Student: The target is a polymerase nucleotidyl transferase domain-containing protein from Streptomyces venezuelae.

Target sequence: MMGVLPDLDPKTGLLPPGRYPASLSHLERAYVSAPGFADSSTRRHLWEEWQCHRAIVEAETGDIARTWLGGSFVSAKLDPGDIDVTYLLHSHVYDALDRDSLVSLDDLTDRSWCVERGMRIDAT

Starting minibinder: MTNKEKLKKVLKAFGLEDEAPIASKEKLKKVLKFVKKYPKEGEGLIEDEGETPAKDITAEEFEKLNV

All structures and binding outcomes here are computed predictions, with no experiments behind them.

How would Y to H at binder position 38 and K to H at position 40 alter the interaction?

Tutor: They likely wouldn't alter predicted binding, so the starting design remains the current lead. Binder Y38, in the second helix, rests against target G18 and R19 and forms a backbone hydrogen bond with G18. Histidine only grazes that loop, and position 40 offers little contact either way. The tyrosine seems dispensable.

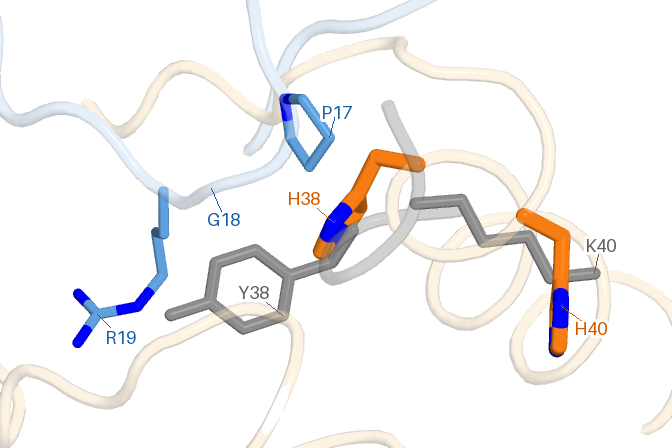
Histidines at binder positions 38 and 40 near target P17, G18 and R19, with old side chains gray, new ones orange and target residues blue. Throughout, dashed lines are the polar contacts of just the one model drawn; the discussion ignores those that don't recur across predictions.

Student: Do E to Q at position 17 and V to A at position 35 help or hurt?

Tutor: They hurt predicted binding badly. Binder E17 only brushes target S91, while V35, in the second helix, leans on target W68. Shortening valine may cost hydrophobic contact, but the variant cannot be placed reliably, so its contacts are unknown.

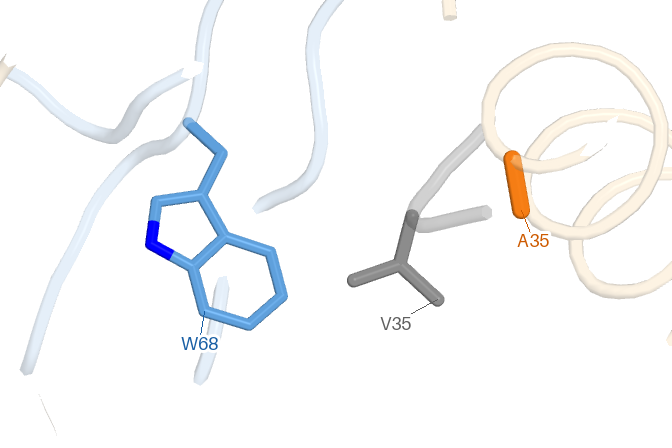
V to A at position 35 beside target W68, with the variant overlaid on the earlier pose.

Student: Estimate whether A to V at position 20, L to M at position 45 and E to K at position 51 improve, impair or maintain binding.

Tutor: They likely improve it in the model, and this becomes the current lead. In the binder's first strand, V20 keeps the backbone bond to target L89 and also reaches Y94, plausibly burying more nonpolar surface. In the second strand, M45 preserves leucine's contacts with target G18, R19, Y20 and W68. Loop position 51 gives up a hydrogen bond to target H90. No single change can take the credit.

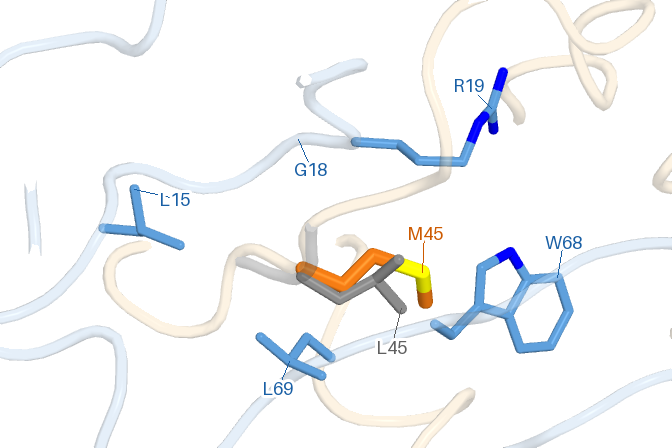
L to M at position 45 among target G18, R19 and W68.

Student: How would K to Q at position 30, K to R at position 40 and G to Q at position 44 affect the interaction?

Tutor: They would be expected to weaken it. Binder K30, in the second helix, forms a salt bridge with target D122 that neutral glutamine cannot replace. Loop residue Q44 lies against target L15 and Y20 but loses glycine's backbone bond to L15. Either loss could matter, while binder R40 finds no lasting partner.

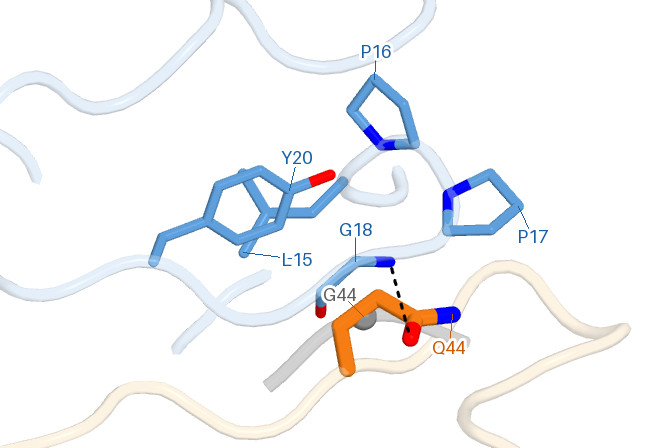
G to Q at position 44 near target L15 and Y20.

Student: Do A to P at position 23, E to D at position 43 and E to F at position 47 help or hurt?

Tutor: They hurt severely in the prediction, and the pose shifts. Binder E47, in the second strand, pairs its charge with target R19 and R66 and hydrogen-bonds to W68. Phenylalanine instead sits among target L5, L27, Y31 and their neighbors, which probably fails to repay that polar network. Binder P23 loses target T124, and D43 trades a backbone bond to target L15 for contact with L14.

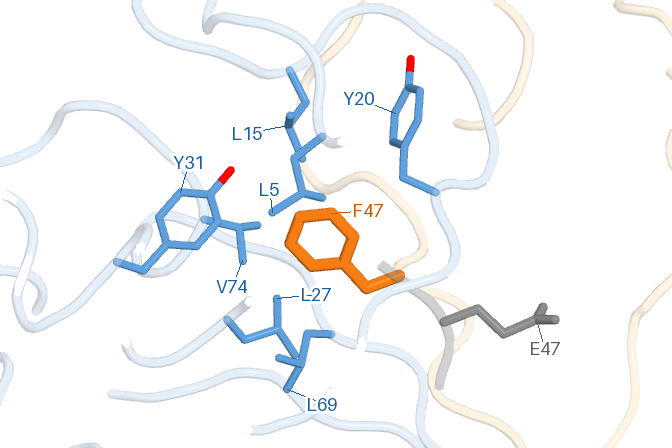
E to F at position 47 among target L5, Y20, L27 and Y31.

Student: Would L to I at position 16 and E to V at position 19 improve, impair or maintain binding?

Tutor: They likely impair modelled binding. In the loop, binder I16 still meets target R66 but loses W68. In the first strand, V19 touches target L88 and L89 but cannot make glutamate's salt bridge to R66. The charge pair may be worth more than the added nonpolar contact.

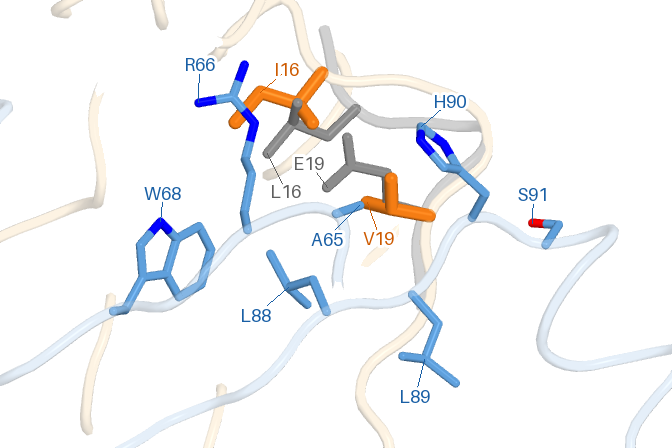
L to I at position 16 and E to V at position 19 near target R66, W68, L88 and L89.

Student: What would A to S at position 23, S to T at position 24 and E to Q at position 49 do to the interaction?

Tutor: These loop changes would greatly weaken it, by prediction. Binder positions 23 and 24 keep similar contacts, but Q49 loses the backbone bond and close fit with target A22. Binder K27 also lets go of target D106. These losses don't clearly explain so large a drop.

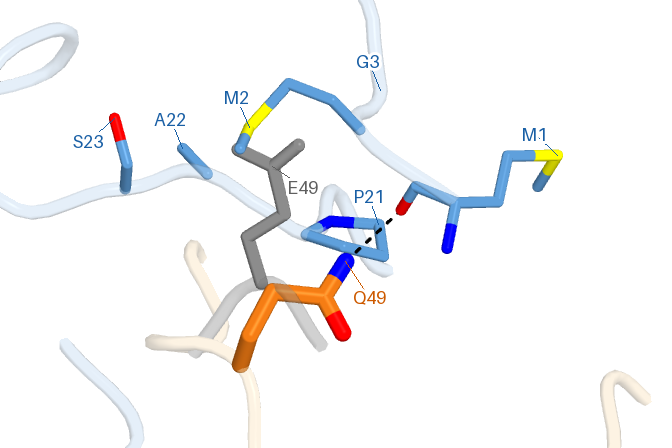
E to Q at position 49 near target M1, M2, P21 and A22.

Student: Do A to I at position 23 and G to T at position 44 help or hurt?

Tutor: They hurt computed binding a great deal. Binder I23 still touches target T124, though nearby K27 loses hydrogen bonds to target D106 and T109. Binder T44 exchanges the backbone bond to target L15 for contacts with G18 and Y20. Branched side chains may suit these loops poorly.

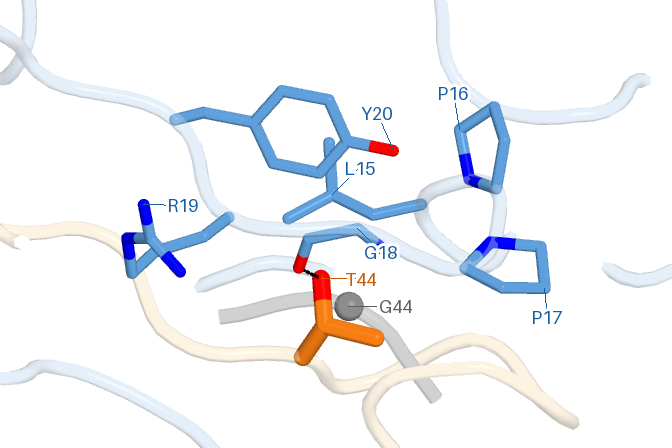
G to T at position 44 near target L15, G18 and Y20.

Student: Estimate the effect of K to Y at position 27, M to Q at position 45 and K to W at position 51.

Tutor: This step likely impairs predicted binding sharply. The binder's loop residue K27 hydrogen-bonds to target D106 and T109 and pairs with D106's charge, whereas tyrosine merely skims T109. Binder Q45 keeps its backbone bonds but stops resting on target R19. Contact between binder W51 and target R66 apparently cannot compensate.

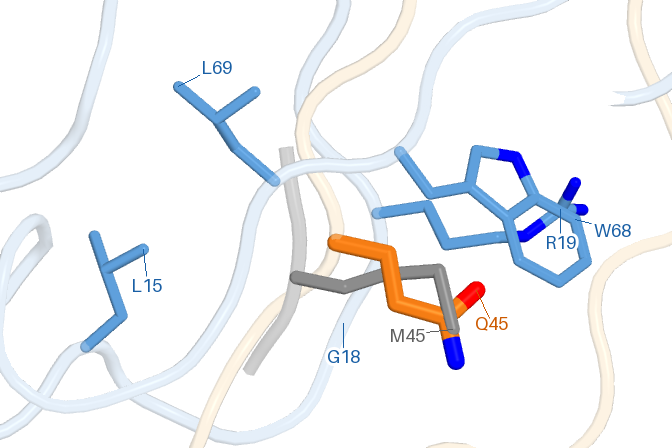
M to Q at position 45 beside target G18, R19 and W68.

Student: How would E to Q at position 17, A to E at position 23 and E to I at position 49 alter the interaction?

Tutor: They would weaken it greatly in the model. Binder Q17 stays peripheral, E23 moves from target T124 to Y94, and neighboring binder I22 loses its backbone bond to target Y87. Binder I49 reaches target L27, W50 and T67 but gives up the backbone bond to A22. Extra packing seems a poor substitute for backbone pairing.

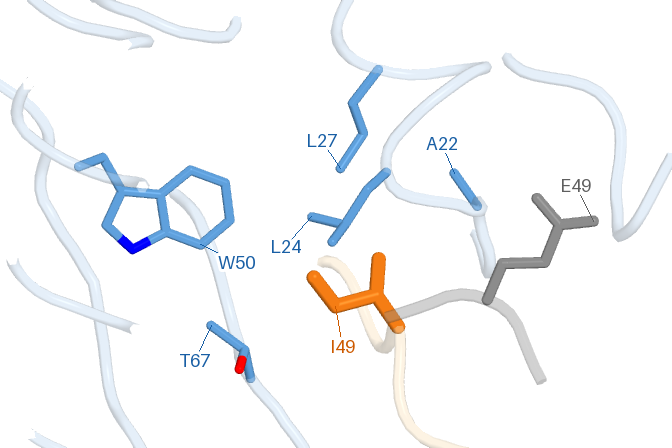
E to I at position 49 near target A22, L27, W50 and T67, with the old binder overlaid on the new pose.

Student: Do I to M at position 22 and D to A at position 48 help or hurt?

Tutor: They help predicted binding, and both enter the current lead. The binder's loop residue M22 meets the same target residues as isoleucine: V57, Y87, L89, L105 and T109. In the second strand, A48 retains just the backbone pairing with target T67, while binder K51 and T52 gain hydrogen bonds to target A65 and R66. Flexible methionine may fit the pocket better, or removing a charge may ease burial; this step cannot separate the two.

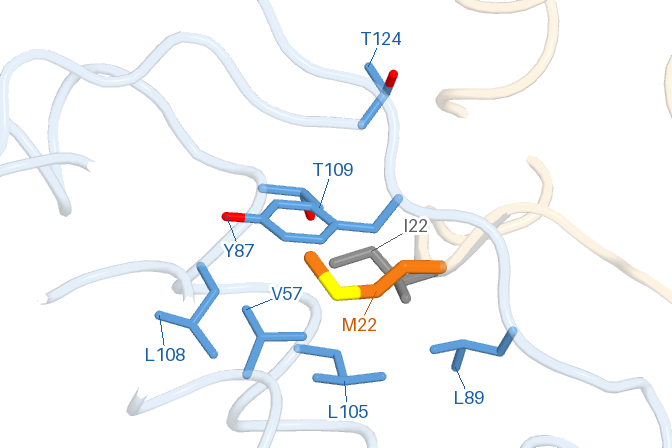
I to M at position 22 among target V57, Y87, L89, L105 and T109.

Student: Would P to R at position 21, K to L at position 27 and G to Y at position 44 improve, impair or maintain binding?

Tutor: They likely impair it severely, and the prediction yields no trustworthy arrangement. In the current lead, binder P21 sits on target L88, binder K27 bonds to target D106 and T109, and binder G44 pairs with target L15. Disturbing any of these could be responsible.

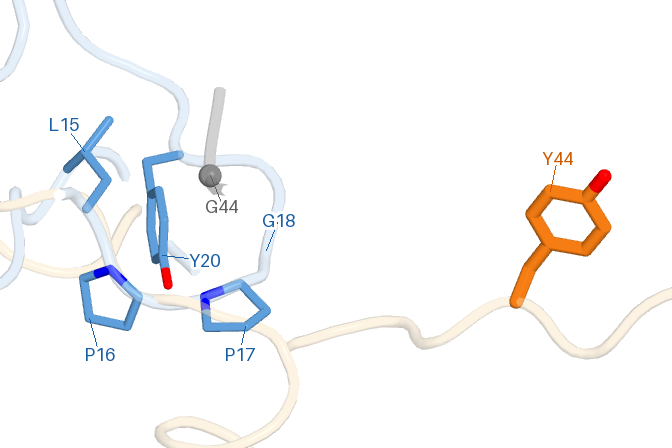
G to Y at position 44 near target L15, P16 and Y20, with the variant overlaid on the earlier pose.

Student: How would E to K at position 26, Y to A at position 38 and P to Y at position 39 affect the interaction?

Tutor: They would be expected to strengthen it, making this the current lead. In the second helix, binder A38 forms a backbone bond with target G18. Where proline hardly reaches the target, Y39 lies on target G18 and hydrogen-bonds to R19's backbone. Binder F34 also gains target D84 and V85, so the helix may settle better. Binder K26 has no stable contact, and the gain comes despite K27 losing its salt bridge to target D106.

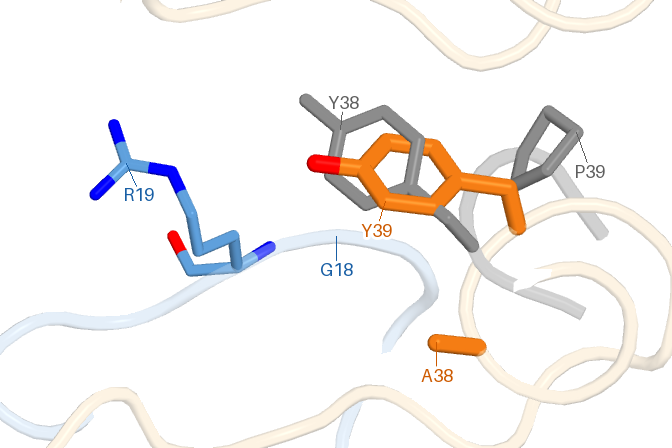
Y to A at position 38 and P to Y at position 39 beside target G18 and R19.

Student: Do G to P at position 50 and A to S at position 54 help or hurt?

Tutor: Neither, as predicted, so the current lead stays. In this binder loop, P50 settles against target R66, and S54 hydrogen-bonds to target R19, as alanine's backbone already does. Gains and losses elsewhere may cancel.

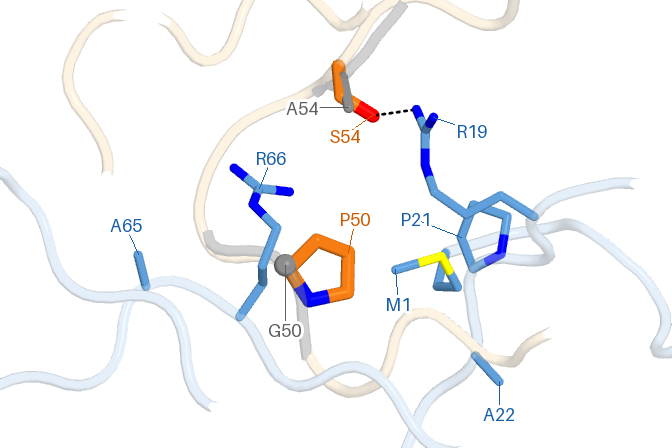
G to P at position 50 and A to S at position 54 near target R19, A65 and R66.

Student: Estimate the effect of K to F at position 27, E to P at position 49 and T to V at position 52.

Tutor: They likely impair computed binding heavily. Each removes a hydrogen-bond donor from a binder loop, a plausible cause. F27 cannot bond to target T109, P49 lacks a backbone NH and loses its pairing with target A22, and V52 keeps only its backbone bond to target R66.

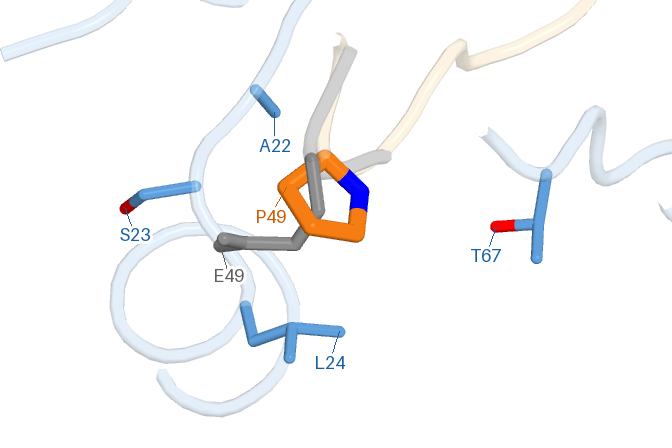
E to P at position 49 near target A22 and L24.

Student: How would E to H at position 19 and A to G at position 23 alter the interaction?

Tutor: They would weaken the modelled interaction. Binder H19 contacts target L88 and H90 but loses the R66 salt bridge, as valine does at this position. Without alanine's methyl group, binder G23 scarcely reaches target T124. Both losses may contribute.

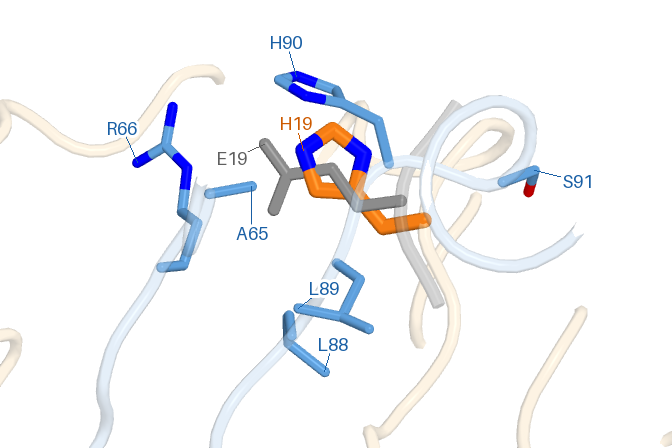
E to H at position 19 near target R66, L88 and H90.

Student: Which design comes out best overall?

Tutor: The current lead, which has a confidently modelled interface and is predicted to bind far better than the start. It carries forward V20, M22, K26, A38, Y39, M45, A48 and K51.

Final sequence: MTNKEKLKKVLKAFGLEDEVPMASKKKLKKVLKFVKKAYKEGEGMIEAEGKTPAKDITAEEFEKLNV

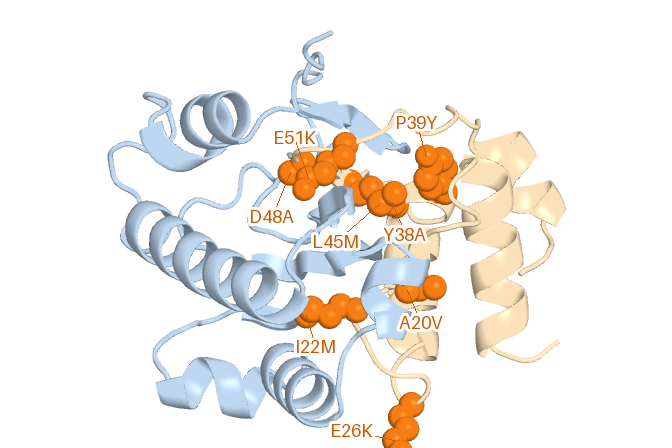
The whole final complex, with the target pale blue, the binder pale orange and side chains that differ from the start as orange spheres.

Student: What does this target want from a binder?

Tutor: The predictions favor backbone pairing along two binder stretches: positions 18 to 22 with target S91, L89 and Y87, and positions 44 to 49 with target L15, G18, Y20, A22, T67 and L69. Hydrophobic side chains support that pairing. Binder V20 meets target Y94, M22 occupies the pocket around target V57 and L105, and I46 sits against target L15 and V74. Binder F14, L16, F34, V35 and M45 surround target W68, with aromatic Y39 against target G18.

They also favor acidic binder residues at 19 and 47 for target R66 and, from 47, R19, along with lysines at 27 and 30 for target T109 and D122. They disfavor aromatic or nonpolar replacements at 27, anything larger than glycine at 44, replacing alanine at 23 or glutamate at 49, and trading salt bridges or backbone bonds for extra packing. Since every step combines changes, these preferences for individual positions remain inferences.